Q: A tyrosine in a loop of the target, the C-deglycosylation enzyme beta subunit from Eubacteriales, meets both helices of a 68-residue minibinder.

The target is: MKFQAYNKILIEEQTVTNYVVEGVILGYEFKIRYPSYRGTYLSCIEKLEIKIDEEPVNQRIIYFSLNGKQYLIDELKDQYKDYWNILDEATITILQKGGITKGIHMVSVEMCHRIPYAENDGKYLILSSAAARPLMAE

The starting binder is: MTPFEKALRKFKARYQRERQLVREELAGQSPAHIQELLEMALAEFTALAQFLYPDDPEKAQQLIAALN

This is the structural model for those sequences.
């Protein structure tokens, strides 16, 4: 059972930038914040889906980075000791040779997160957050 | 006290405790940001009320009314 969350801060910054490692453009990235009044553990993130210009991004090329640690989306479920504070930005990095073209791109994020202290009838409360914003690639 | 009345008291007390924590732990944030976080807490507890009583809208509404 999913309930709609309060979505205003999920994508807060309005830029997307190329991801450069040792002079090579390996992809592009943007920032997200946890859309709640309190933080959570990464294992409580049950869904994280991204679209760029209405095209879904393959989960296998998405990295989630928080506080110096980096994970594939399917690794988040195992990170029960890593806390995402609401004041911290996570970075979503998408691996794509050559990065993202200059200009405006529509970036969409959908997240479902489990509230581990809210259990009823053997199931947990799941909150759903979604945002779509035009981000500038410079 | 009935089990529902006990649940209602715990629900309200928990909400009030969460609001207090927002104000205390995030006191360095702008007033506008703190207000946004309090609105998130209200929305989350509203969802929790409906989640706890999905087939009893009167009880869910009594929980929601306690969040004022």

How do they fit together?

A: That tyrosine is target Y37, touched by binder E18 and V22 from helix 1 and L37, M40, A41 and E44 from helix 2. Farther along, binder F51 lies against the target's stretch from A118 to L125. Every structure and binding outcome here is computed, not measured. Each variant is built on the working design, the best so far, and its swaps carry forward only if predicted binding improves.

Q: Would the E25R variant bind better or worse than the starting design?

A: Neither; it is predicted to bind about the same. This helix 1 position makes no lasting target contact with either charge, which may be why the reversal matters little.

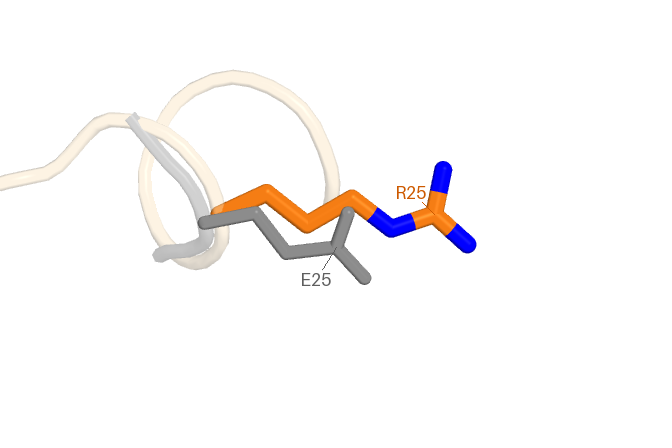
E25R, with no target residue near enough to draw; close-ups show old side chains gray, new ones orange and target residues blue. In every panel, a dashed line is a polar contact in that particular model; the text follows the consensus of the predictions, so the two can differ.

Q: Do Q29N, E39G and E44H together improve binding?

A: No, predicted binding is far worse. The binder's loop residue 29 lets go of target L87, and G39 loses the hydrogen bond and packing with target Y6. Binder H44 still bonds to target Y117 but no longer to S36. Any of these losses could contribute, and glycine may also loosen helix 2.

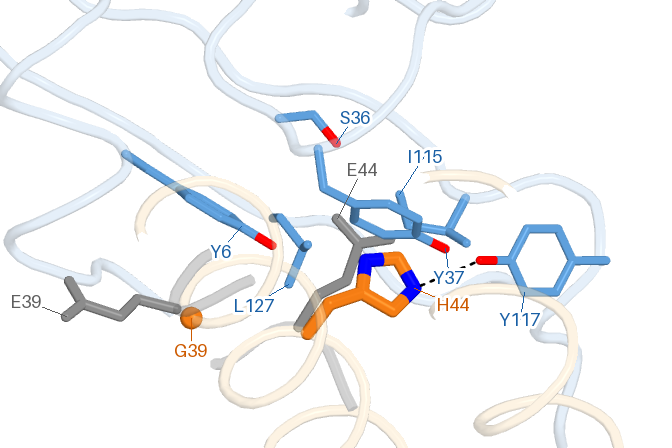
E44H and E39G, with target Y6, S36, Y37 and Y117.

Q: What's the effect of L52Y?

A: Neutral, as modelled. At the end of helix 2, a backbone hydrogen bond to target N120 gives way to packing against the same residue, apparently an even trade.

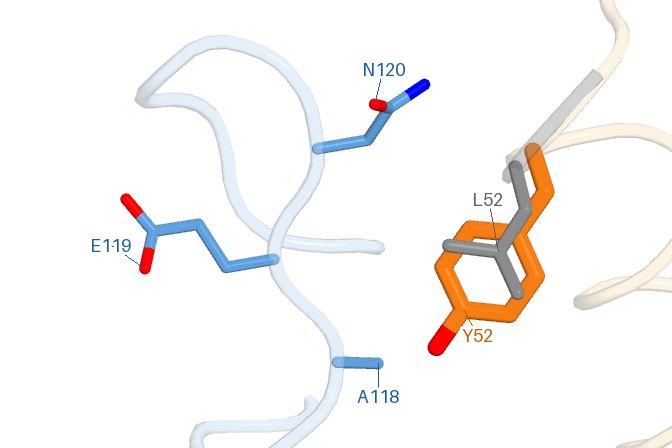
L52Y beside target A118, E119 and N120.

Q: Would A41Y, E44F and F51N bind better or worse than the working design?

A: Worse, by prediction, and the binder shifts position. Its residue 41 still touches target Y37. Binder F44 adds nonpolar contacts but cannot keep the hydrogen bonds to target S36 and Y117, while N51 exchanges the phenylalanine's broad patch for target M1 alone. The blame cannot be assigned to one swap.

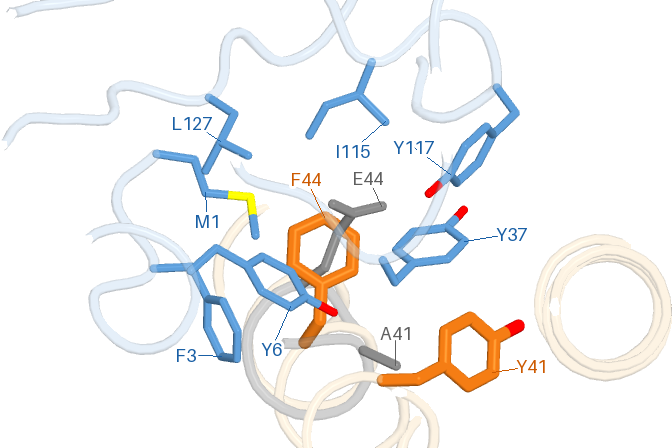
E44F and A41Y among target M1, F3, Y6, Y37 and L127.

Q: Do V22I, E39F and F51Y make it bind better?

A: No, it is expected to bind worse. Binder I22 meets target Y37 as valine does, but F39 abandons target Y6. Binder Y51 bonds to the backbone of target K123 while leaving target A118, E119 and N120. The losses plausibly outweigh that new bond.

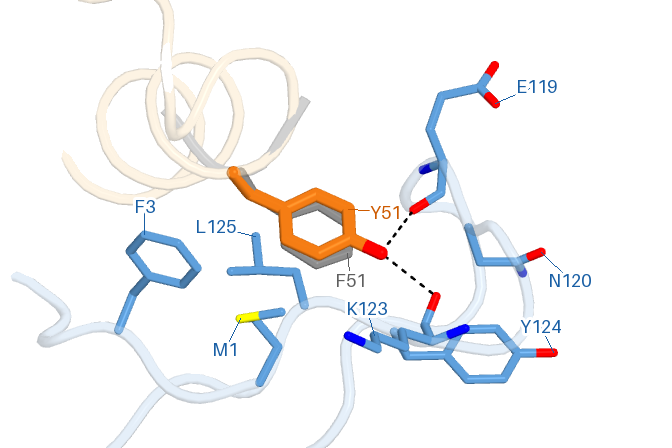
F51Y with target F3, N120, K123, Y124 and L125.

Q: And the effect of F51R alone?

A: Negative, in the prediction. Arginine keeps target L125 and bonds to the backbone of target I126, but loses the rest of the ring's contacts. A flexible, charged chain seems a poor substitute for a flat ring on this partly nonpolar patch.

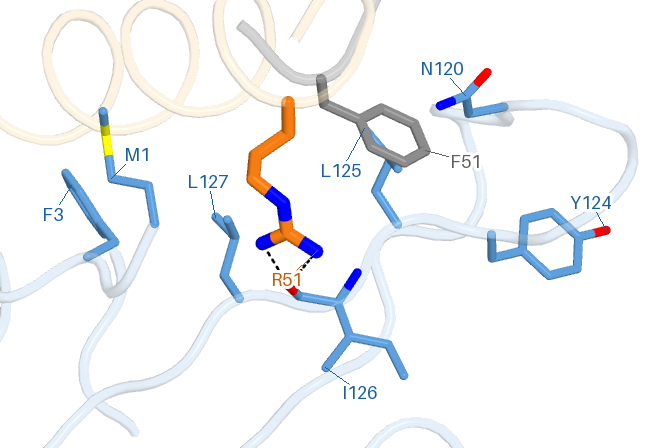
F51R near target F3, N120, Y124, L125 and I126.

Q: Would E18D bind better or worse?

A: Better, as computed, so it joins the working design. Like glutamate, aspartate on helix 1 rests against target Y37, hydrogen bonds to it and forms a salt bridge with target R38. The contacts don't explain the gain; perhaps the shorter chain gives up less freedom to make them.

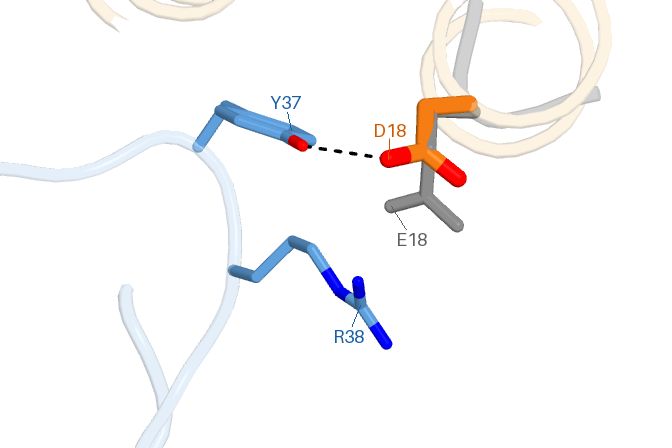
E18D with target Y37 and R38.

Q: Does adding H33Y, A43V and L52Y help?

A: No, predicted binding stays about the same. On helix 2, Y33 firms up a glancing contact with target L87, and V43 reaches target A5. However, binder Y52 only grazes target N120, where leucine packs and makes a backbone bond. These changes may cancel.

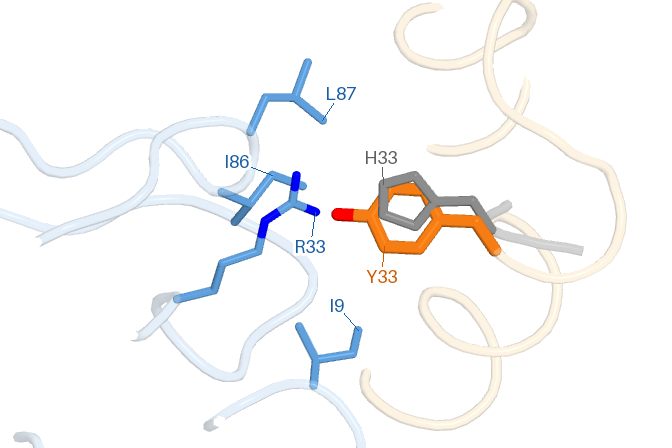
H33Y near target I9, R33, I86 and L87.

Q: What's the effect of E36D, L48F and F51H?

A: Neutral, by prediction. Binder D36 turns a packing contact with target K8 into a salt bridge, and residue 48 moves from target L125 to A118. Binder H51 retains target Y124, L125 and the backbone bond to N120, adding bonds to the target backbone at K123 and L125. Its flat ring may stand in for phenylalanine, at least in this company.

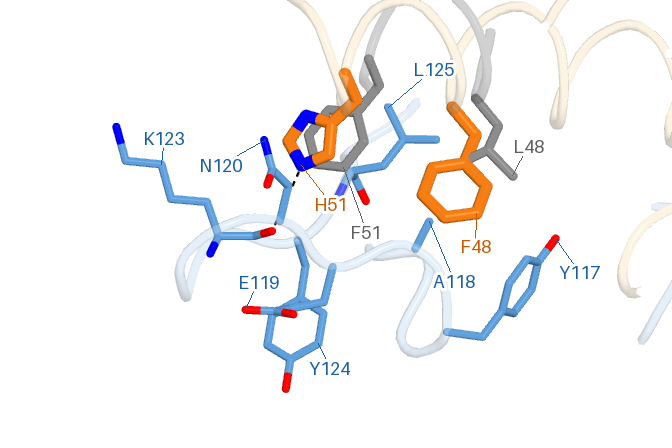
F51H and L48F with target A118, N120, K123, Y124 and L125.

Q: Is L26Y better or worse than the working design?

A: Neither; modelled binding is about the same. On helix 1, leucine touches target L87 and tyrosine spans target I86 as well. The larger side chain fits, without a clear benefit.

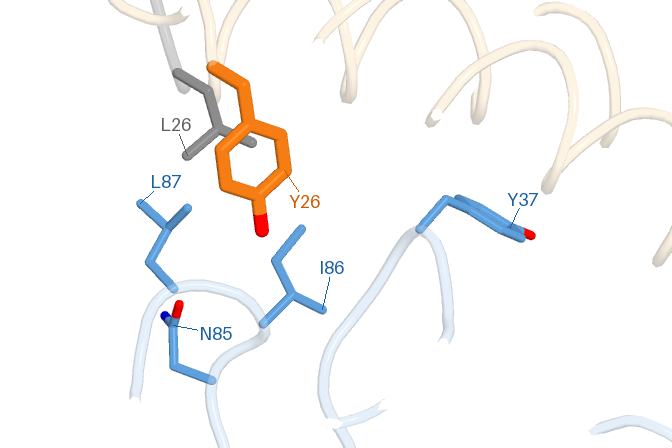
L26Y beside target Y37, N85, I86 and L87.

Q: Does L26Y combined with L48M and L52Y improve binding?

A: Yes, predicted binding goes up, and all three enter the working design. Binder Y26 again covers target I86 and L87, residue 48 moves from target L125 to A118, and Y52 keeps both packing and the backbone bond with target N120. Binder E44 also regains a bond to target Y117 that is lost with E18D. Each tyrosine is neutral singly, but L48M never appears alone, so the gain could come from methionine or the combination.

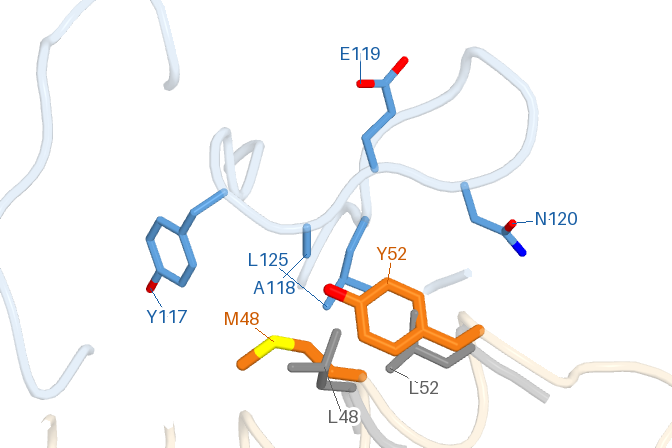
L52Y and L48M with target Y117, A118, N120 and L125.

Q: What do E25R, A41V and Q50M do?

A: Little; the predicted effect is neutral. Binder R25 stays out of contact, V41 meets target Y37 as alanine does, and residue 50 goes from brushing target M1 to resting on target F3.

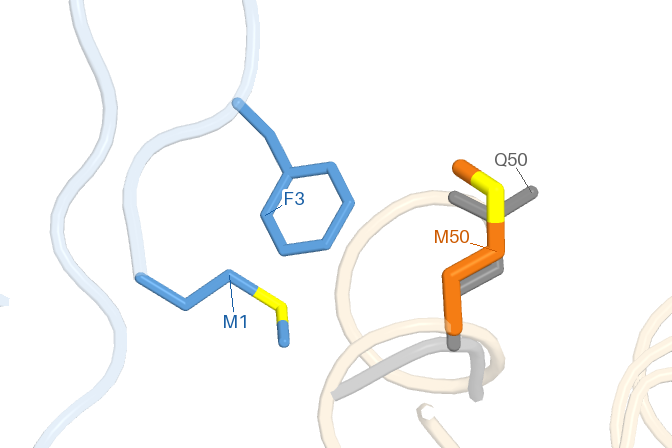
Q50M with target M1 and F3.

Q: Would A41V alone be better or worse?

A: Neither, according to the prediction. Both side chains lie against target Y37, so there seems to be room for valine but no reward for its extra bulk.

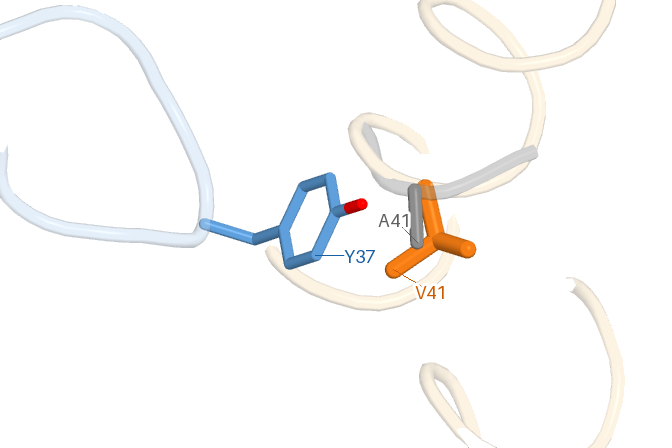
A41V beside target Y37.

Q: Do R14L, A47V and F51M strengthen binding?

A: No, computed binding is far worse. On helix 1, L14 loses arginine's hydrogen bond to the backbone of target Y117. Binder V47 trades target F3 for M1 and L125, and M51 retains only target L125. Both backbone bonds to target N120, from binder 51 and 52, disappear. Losing the ring is a plausible cause, given F51R, though the other swaps may share it.

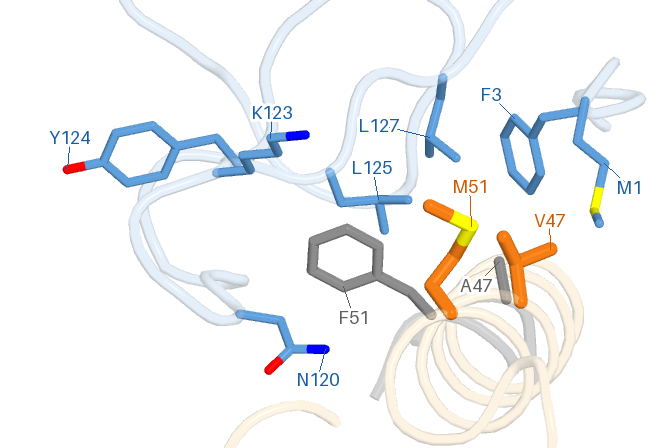
F51M and A47V with target M1, F3, N120, Y124 and L125.

Q: What's the effect of A43L?

A: Neutral, as predicted. Leucine reaches from helix 2 to target F3, where alanine has no stable contact. Meanwhile binder F51 loses target M1, possibly offsetting that gain.

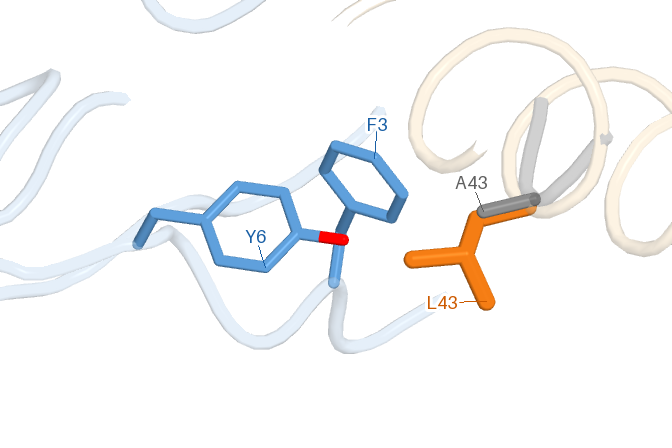
A43L near target F3 and Y6.

Q: Would H33F, F45N and F51Y bind better or worse?

A: Worse, in the model, despite new contacts. Binder F33 settles on target L87 and N45 bonds to target Y37, both previously faint contacts. Binder Y51 adds bonds to the backbone of target K123 and Y124. However, binder E44 and Y52 lose their bonds to target Y117 and N120, and binder R14 approaches the likewise positive target R38. Those costs may dominate, and asparagine is also a poor helix former.

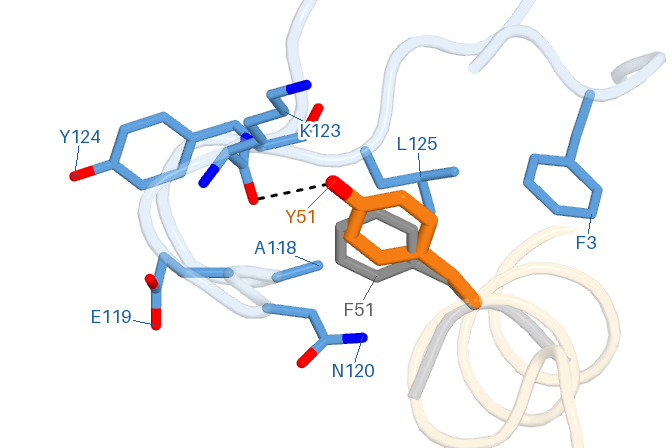
F51Y among target E119, N120, K123, Y124 and L125.

Q: Do I34V, L42K and Q50M help?

A: No, expected binding stays about the same. Positions 34 and 42 on helix 2 have no persistent target contact before or after. Binder M50 again reaches target F3 without evident benefit.

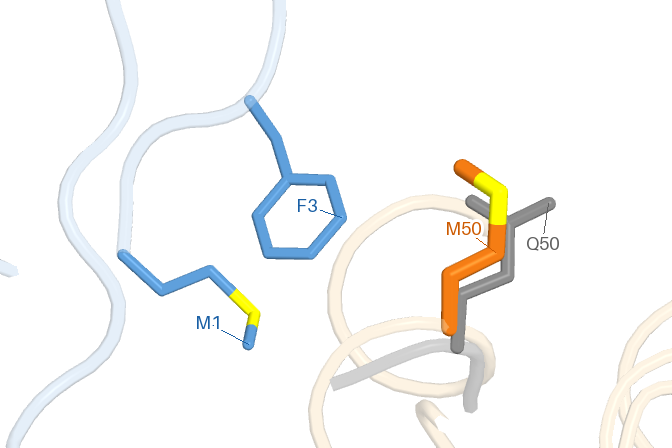
Q50M beside target M1 and F3.

Q: What's the effect of R14Y, E44Y and P54V?

A: Neutral, by prediction. Binder Y14 loses the bond to target Y117's backbone, and loop residue 54 loses a slight touch on target N120. Binder Y44 gives up glutamate's bonds to target S36 and Y117, but bonds to the backbone of target P35 and lies against target F3, S36, Y37 and L127, which may compensate.

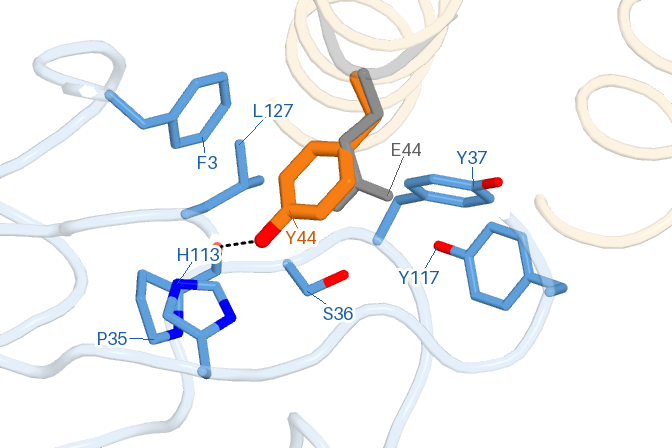
E44Y with target F3, P35, S36, Y37, Y117 and L127.

Q: Which design comes out best overall?

A: The one carrying E18D, L26Y, L48M and L52Y. It is predicted to bind far better than the start, with a confidently modelled interface.

Its sequence is: MTPFEKALRKFKARYQRDRQLVREEYAGQSPAHIQELLEMALAEFTAMAQFYYPDDPEKAQQLIAALN

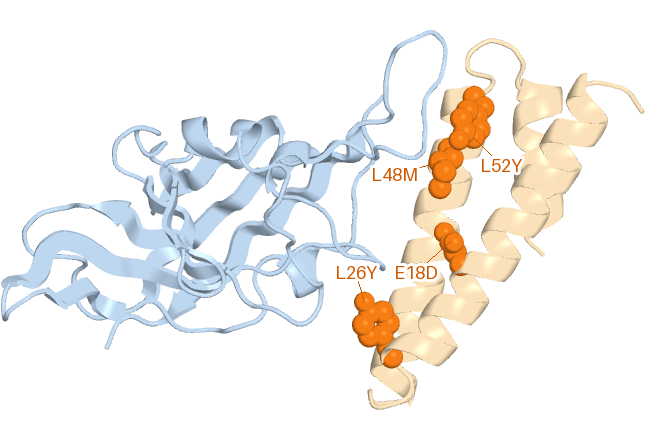
The final complex, with the target pale blue, the binder pale orange and side chains that differ from the start as orange spheres.

Q: So what does this target want from a binder?

A: The predictions favor a short acid at binder 18, facing target Y37 and R38; E18D is the only swap that helps alone. Nonpolar binder V22, L37, M40 and A41 surround that tyrosine. Binder E39 bonds to target Y6, and E44 to target S36 and Y117, although a variant with tyrosine at 44 holds level.

At binder 51 they favor phenylalanine against target N120, Y124 and L125, with histidine tolerated in one combination. They also favor binder Y26, M48 and Y52 as a set, covering target I86, L87, A118 and N120.

They argue against arginine at binder 51. Variants with asparagine, methionine or tyrosine there also fare worse, as do those with glycine or phenylalanine at 39, or histidine or phenylalanine at 44, though always alongside other swaps. Extra nonpolar contact from binder 43 or 50 brings no predicted gain.